# Fitting a minibinder to UTP pyrophosphatase

A phenylalanine on a helix of UTP pyrophosphatase is the landmark of this binding site. Together with two leucines and a tyrosine it forms a nonpolar patch, bordered by prolines and charged side chains. The binder that faces it is a helical miniprotein of 86 residues.

Target sequence, which may be a single domain of the protein: MELKYLQAYPIELQNQVRSLITSQRLGAYLANRYGEKHAIQSDKALYQYVSRLKQANLRSAPQIDKVLFDNRLDLTHRALGLHTAVSRVQGGKLKSKKEIRIASLFKEAAPEFLEMIVVHELAHLKEHDHNKAFYKLCCYMLPDYHQREFDLRIYLTGKDLGQV

Starting binder: MRRRRRRRLSREEERRLLRLFLEYAIEAFGDDMGKAVYVYFILELDLPEVEDEDDFEEALRANTDASEEDIEKAARAYEKAMEELE

Co-folded model of the target and the binder:
Amino acid sequence: MELKYLQAYPIELQNQVRSLITSQRLGAYLANRYGEKHAIQSDKALYQYVSRLKQANLRSAPQIDKVLFDNRLDLTHRALGLHTAVSRVQGGKLKSKKEIRIASLFKEAAPEFLEMIVVHELAHLKEHDHNKAFYKLCCYMLPDYHQREFDLRIYLTGKDLGQV
Amino acid sequence: MRRRRRRRLSREEERRLLRLFLEYAIEAFGDDMGKAVYVYFILELDLPEVEDEDDFEEALRANTDASEEDIEKAARAYEKAMEELE
Repeated sequence: MELKYLQAYPIELQNQVRSLITSQRLGAYLANRYGEKHAIQSDKALYQYVSRLKQANLRSAPQIDKVLFDNRLDLTHRALGLHTAVSRVQGGKLKSKKEIRIASLFKEAAPEFLEMIVVHELAHLKEHDHNKAFYKLCCYMLPDYHQREFDLRIYLTGKDLGQV
Repeated sequence: MRRRRRRRLSREEERRLLRLFLEYAIEAFGDDMGKAVYVYFILELDLPEVEDEDDFEEALRANTDASEEDIEKAARAYEKAMEELE
């Protein structure tokens, strides 16, 4: 079976996830490691949450003008949330407006996954590409970032299969 | 004791090292495969600067909140991978 969220990972890790799927342990794997609910259920709460994380970790990064949950985001193999850095030029103004859009599925995901995707999007305020500097910044903000990203991709796989 | 100088690895040797490391890390962490992923990506990001298991332990301590037990497991996986690479 093809694991569309895990294609960038070594085959050895993909095979471990296939084992969880075939043995129906995927749900238990996640439940043993992650919480089930968080209180961030509105765009206002999300903005406050993102702003607190930015202030704590990235004070020098550009101001964020808008943060919202968006139920129409197209998740890709590498981008789990759609980061929309909207730069607008209005009548010769050289101002950039920064928007962060988080897929609405994160309302129902574990709080640790919401934190991971917010960290991911905040890192994009300073690093456009998914390069070494980007991931070092993610790990600076969230030391277990890589574990959470991998487990989030397991969660998304489980949702598609109806196992979570 | 005197630190053993490690030769620079070719790109092929680096890929083989990372594959071997991941196999040993999966074995070491068992059901906690997220931990194997975690240590794998730290090694991959810092591989040119990692010349021995002490360098790798230092990278883990500097960049993560991994427990000493997990750091020891990761260092053992690195040692096994390097031994097999030769």

Every structure here is a computed model, and every gain, loss or tie is an estimate rather than a measurement.

The phenylalanine is target F150, and its nonpolar companions are L13, L20 and Y29. The binder meets the site mainly through helices 1 and 2 and the loop between them. Each candidate carries one mutation and is compared with the parent, meaning the best design up to that point.

## Along binder helix 2

What happens when D46->L replaces an acid in binder helix 2 with a nonpolar side chain?

Prediction: The mutation is predicted to be tolerated, with no real change either way. Binder D46 forms a salt bridge with target K136, whereas leucine has no charge and only grazes that lysine. Elsewhere, binder Y38 gains a hydrogen bond to the backbone of target P143 and settles against P143 and D144. These contacts may offset the lost bridge, or the bridge may be worth little. The parent keeps D46.

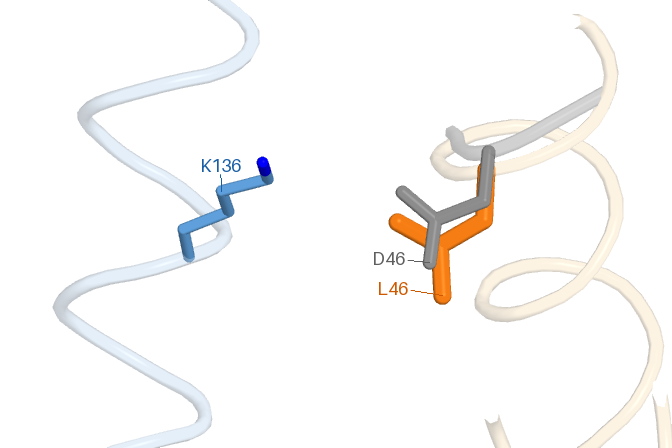
Binder D46->L beside target K136, with the old side chain in gray, the new one in orange and the target in blue. Only one of the repeated predictions is pictured each time, with dashes for its possible hydrogen bonds; some don't hold up in repeat predictions, and the text doesn't count them.

How does K35->N, nearer the start of the same helix, compare?

Prediction: This candidate is a poorer predicted binder. Binder K35 only brushes target Q147, and the asparagine makes similarly faint contact with target R33 and Q147, so the contacts do not explain the drop. One possibility is that asparagine, which is less suited to helices than lysine, unsettles this part of the binder. K35 stays.

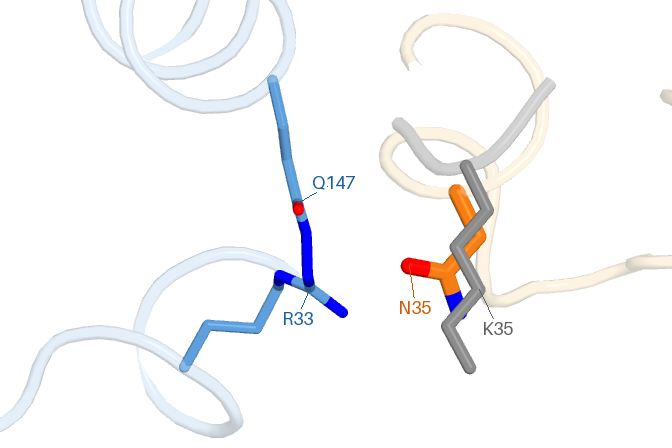
Binder K35->N with target R33 and Q147.

What does Y40->R do, exchanging an aromatic ring in binder helix 2 for a positive charge?

Prediction: It is expected to reduce affinity greatly. Binder Y40 rests against target P10, a natural pairing because an aromatic face stacks well on a proline ring. With arginine there, the binder has no reliably modelled position on the target, so its new contacts cannot be described. A flexible, charged side chain is probably a poor substitute for that flat surface. The mutation is discarded.

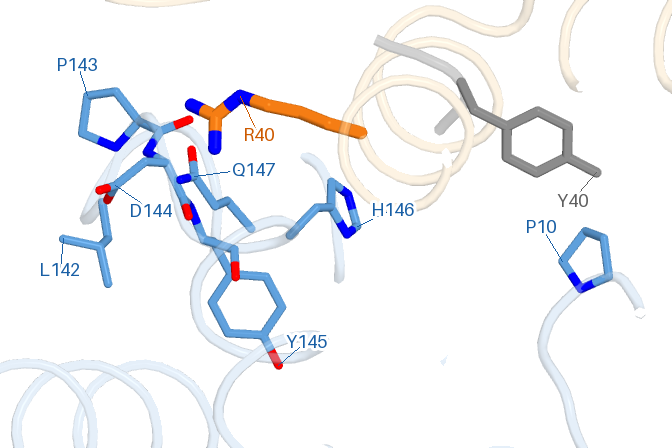
Binder Y40->R, laid onto the parent's pose, with target P10 and the stretch from L142 to Q147.

## Where binder helices 1 and 2 meet the target

What comes of R19->K, which swaps one basic residue for another in binder helix 1?

Prediction: The candidate is a better predicted binder. Binder R19 hardly reaches target E12, while lysine forms a salt bridge with it. The charge is unchanged, so the slimmer side chain may simply sit more comfortably here than arginine with its broad guanidinium group. How much the bridge itself contributes cannot be told from this comparison. K19 is carried forward in the new parent.

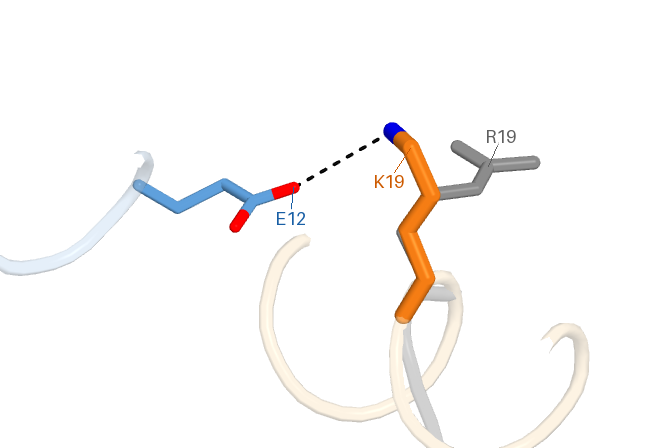
Binder R19->K beside target E12.

What is the effect of D31->E, which lengthens an acid in the loop between binder helices 1 and 2?

Prediction: The mutation is predicted to be severely damaging. In the parent, D31 takes part in a backbone hydrogen bond with target R33, and the glutamate version yields no trustworthy model of the complex. Glutamate offers the same backbone atoms and charge, so the cause is likely to be indirect. Aspartate often steadies turns by bonding to the nearby main chain, and an extra methylene could spoil that geometry. D31 is retained.

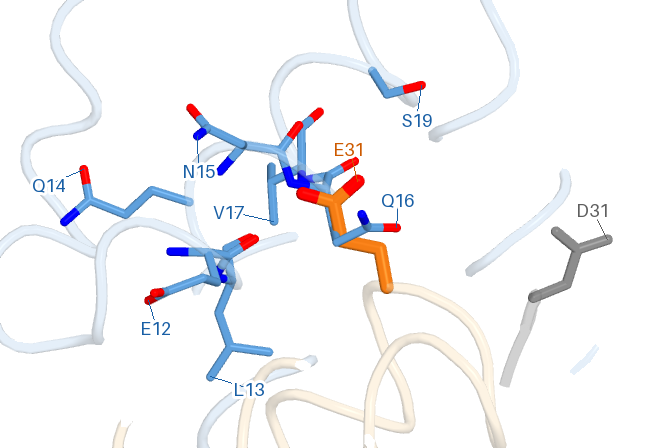
Binder D31->E, laid onto the parent's pose, with target E12 through V17 and S19.

How does the binder respond to V37->I, one added carbon in helix 2?

Prediction: This is expected to hurt a great deal. Binder V37 nestles against target L13 and F150, in the nonpolar patch. With isoleucine, the binder can no longer be placed with confidence. Both side chains are hydrophobic and branch at the beta carbon, which points to size as the likely problem: valine may already fill the available space. The parent keeps V37.

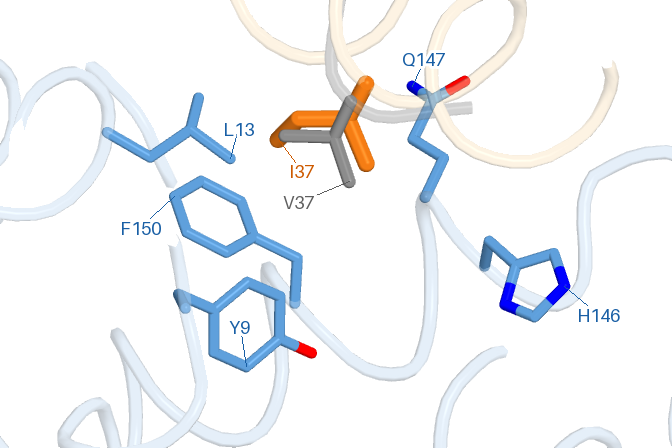
Binder V37->I among target Y9, L13, H146, Q147 and F150.

What follows from E23->I, which removes a negative charge from binder helix 1?

Prediction: Expected affinity stays about the same. Binder E23 lies close to target E12, a pairing of like charges, and isoleucine removes that pairing while making little contact of its own. Small adjustments appear elsewhere, as binder K19 leans on target E12, binder I26 on L13 and binder V37 on H146. None of this adds up to a gain, perhaps because water already screens the two acids. The mutation is not taken forward.

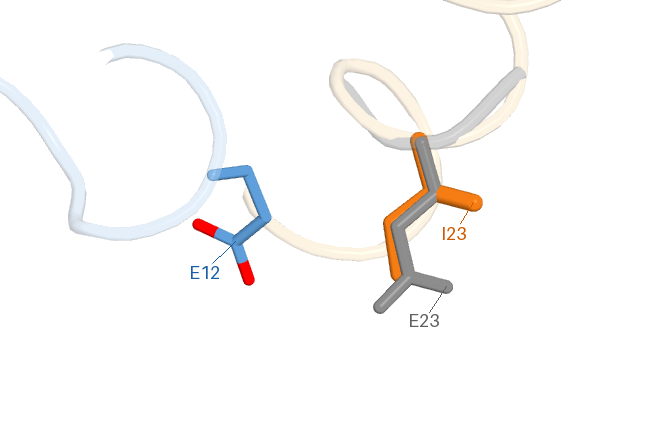
Binder E23->I beside target E12.

What about L22->F, a larger hydrophobic residue at the neighboring binder position?

Prediction: The candidate is a far poorer predicted binder. Binder L22 fits against target P10, E12 and L13 at once. Phenylalanine leaves the binding arrangement unresolved, so there are no dependable contacts to compare. A rigid ring plausibly cannot follow the contour that leucine occupies among these residues. L22 remains.

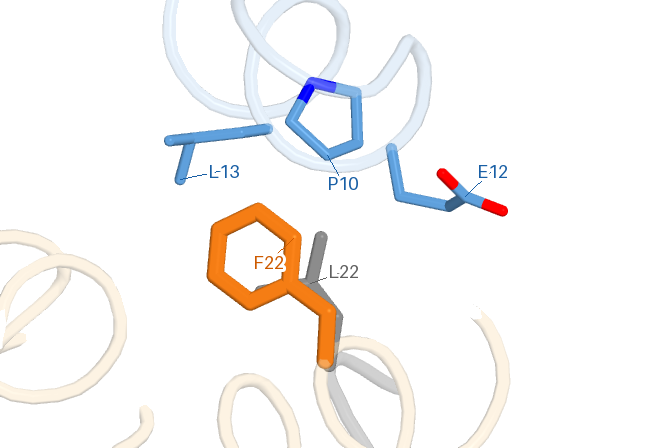
Binder L22->F with target P10, E12 and L13.

## Around the target's first helix

How does M33->I fare, placing a branched side chain at the start of binder helix 2?

Prediction: It is expected to enhance affinity substantially. Binder M33 lies against target Q16, L20, Y29 and F150, and isoleucine touches the very same residues. A salt bridge between binder D46 and target K132, present in the parent, is even lost. The contacts therefore do not account for the gain. A reasonable inference is that compact isoleucine fits the patch more snugly and gives up less freedom on binding than flexible methionine. I33 joins K19 in the new parent.

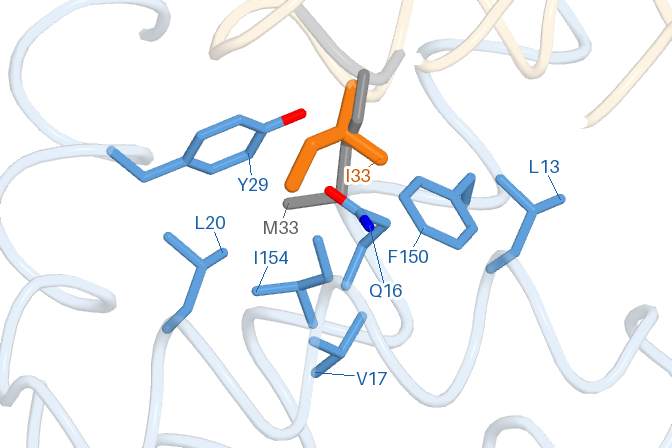
Binder M33->I among target L13, Q16, V17, L20, Y29, F150 and I154.

What happens with I26->T, a smaller and more polar residue in binder helix 1?

Prediction: The change is predicted to be strongly damaging. Binder I26 spans target E12, L13 and Q16, but threonine keeps only the contact with Q16. It retains the beta branch while losing a carbon and trading a methyl for a hydroxyl. The likely cost is the loss of nonpolar cover over L13 and the stem of E12. The parent keeps I26.

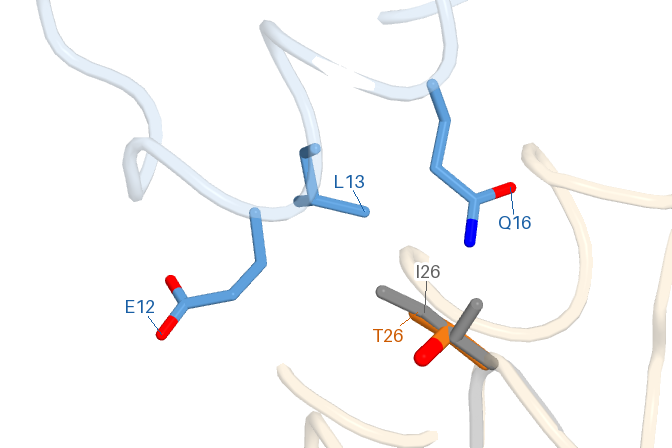
Binder I26->T with target E12, L13 and Q16.

What does K19->Q do, returning to binder position 19 with an uncharged amide?

Prediction: This candidate is neither a better nor a poorer predicted binder. The salt bridge from binder K19 to target E12 disappears, and glutamine makes only glancing contact. The bridge thus looks dispensable in this parent. Lysine's earlier advantage may owe as much to removing arginine as to forming an ion pair, although the two comparisons involve different parents. K19 stays in place.

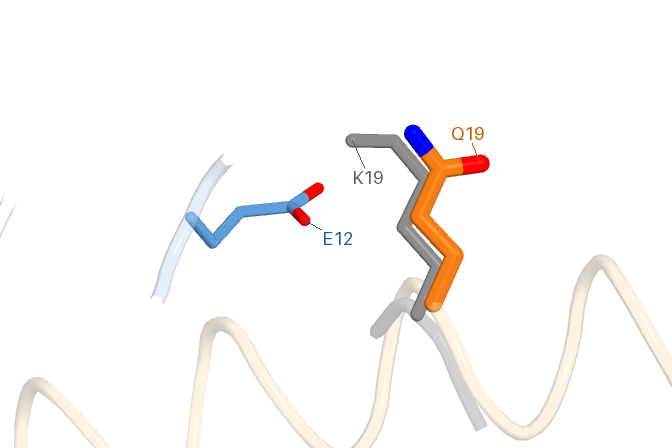
Binder K19->Q beside target E12.

## Near the target loop at P143

What is the result of N63->T in binder helix 3?

Prediction: The mutation is predicted to be neutral. Binder N63 skims target C139 and P143, whereas threonine makes firmer contact with C139. Its methyl group suits the fairly nonpolar cysteine, but such a small contact at the rim of the interface seems to add little. N63 is kept.

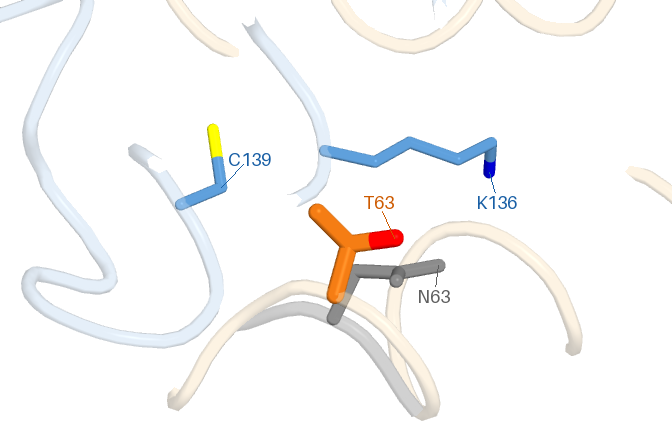
Binder N63->T with target K136 and C139.

How does Y38->Q compare, trading a ring in binder helix 2 for an amide?

Prediction: The mutation is expected to help. In this parent, binder Y38 hydrogen bonds to the backbone of target P143 and lies against P143 and D144. Glutamine gives up that packing but preserves the backbone bond, and it both rests on target Q147 and hydrogen bonds to it. Binder D46 also regains its salt bridge with target K132. An amide can donate and accept hydrogen bonds together, which probably suits this polar spot better than a bulky ring. Q38 is carried forward.

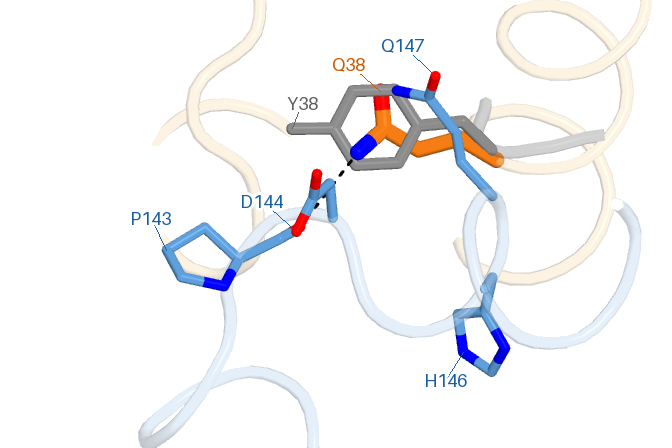
Binder Y38->Q with target P143, D144, H146 and Q147.

## Toward the ends of the binder chain

What comes of M82->L in binder helix 4?

Prediction: It is expected neither to help nor to hurt. Neither methionine nor leucine makes lasting contact with the target from here. Both are hydrophobic and comfortable in a helix, so the exchange probably leaves the binder's fold much as it is. The parent keeps M82.

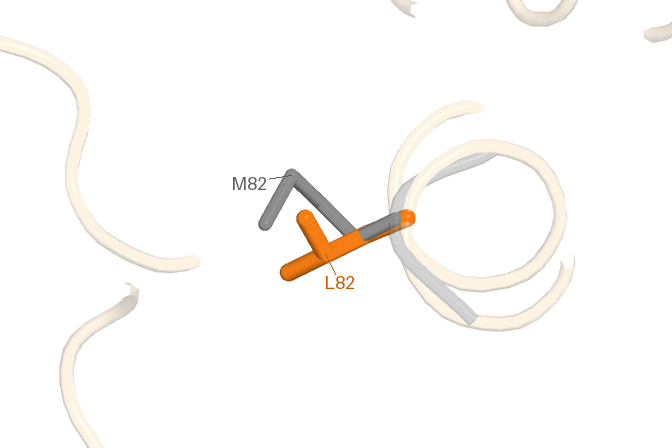
Binder M82->L, with no target residue near enough to be drawn.

And what of E13->G, which removes a side chain early in binder helix 1?

Prediction: This mutation is predicted to be tolerated, leaving the candidate level with the parent. Binder E13 has no consistent contact with the target, and neither does glycine. Glycine generally weakens helices, but any such effect seems not to reach the modelled interface. E13 is retained.

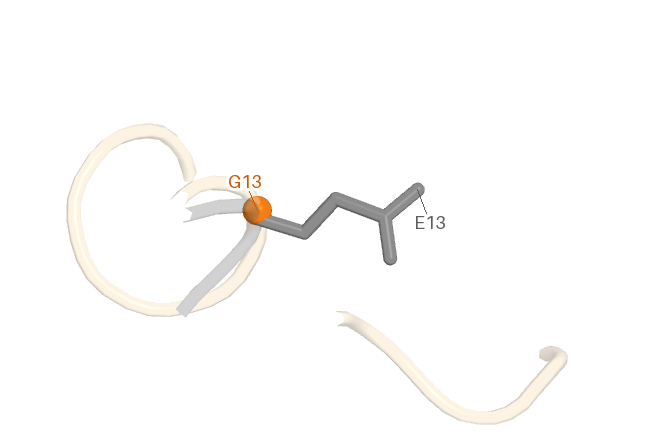
Binder E13->G, with no target residue close enough to appear.

## The complete interface

The best design overall carries R19->K, M33->I and Y38->Q. It is a far better predicted binder than the starting design, and its interface is modelled with confidence.

Final binder: MRRRRRRRLSREEERRLLKLFLEYAIEAFGDDIGKAVQVYFILELDLPEVEDEDDFEEALRANTDASEEDIEKAARAYEKAMEELE

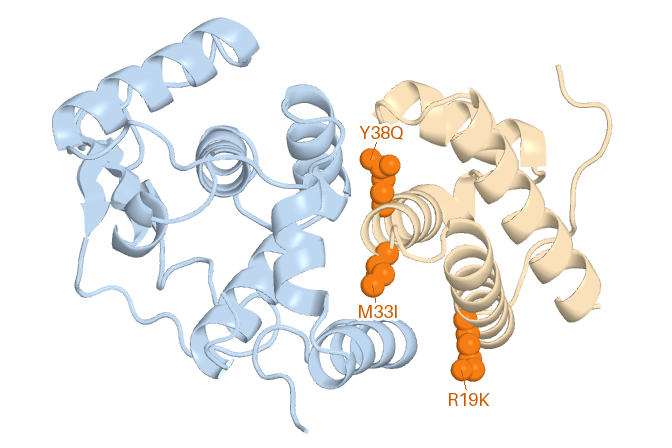
The whole final complex, with the target in pale blue, the binder in pale orange and the side chains that differ from the start as orange spheres.

The predictions favor closely fitted nonpolar side chains over target L13, L20, Y29 and F150. On the binder, that means isoleucine at 33 and 26, leucine at 22 and valine at 37. Extra bulk at 22 or 37 and a smaller polar residue at 26 are changes to avoid. Binder Y40 is favored over arginine against target P10. Binder F41 and L45 extend the packing to target Y9, H146, K132 and Y135, though neither is varied here.

Around that core, the predictions favor particular polar shapes. Binder Q38 supplies an amide for target Q147 and the P143 backbone. The short acid D31 pairs with target R25 in the final model and fares far better than glutamate, while K35 is preferred to asparagine. Position 19 does better with lysine than arginine, and glutamine serves about as well as lysine.

Some charge pairings at the rim seem to matter much less. Removing the salt bridge at binder position 19 or 46, or the like-charge contact at 23, leaves predicted binding about level. What this target appears to want most is a precise fit on its nonpolar patch, supported by a short acid in the binder's loop and well-placed hydrogen bonds near P143.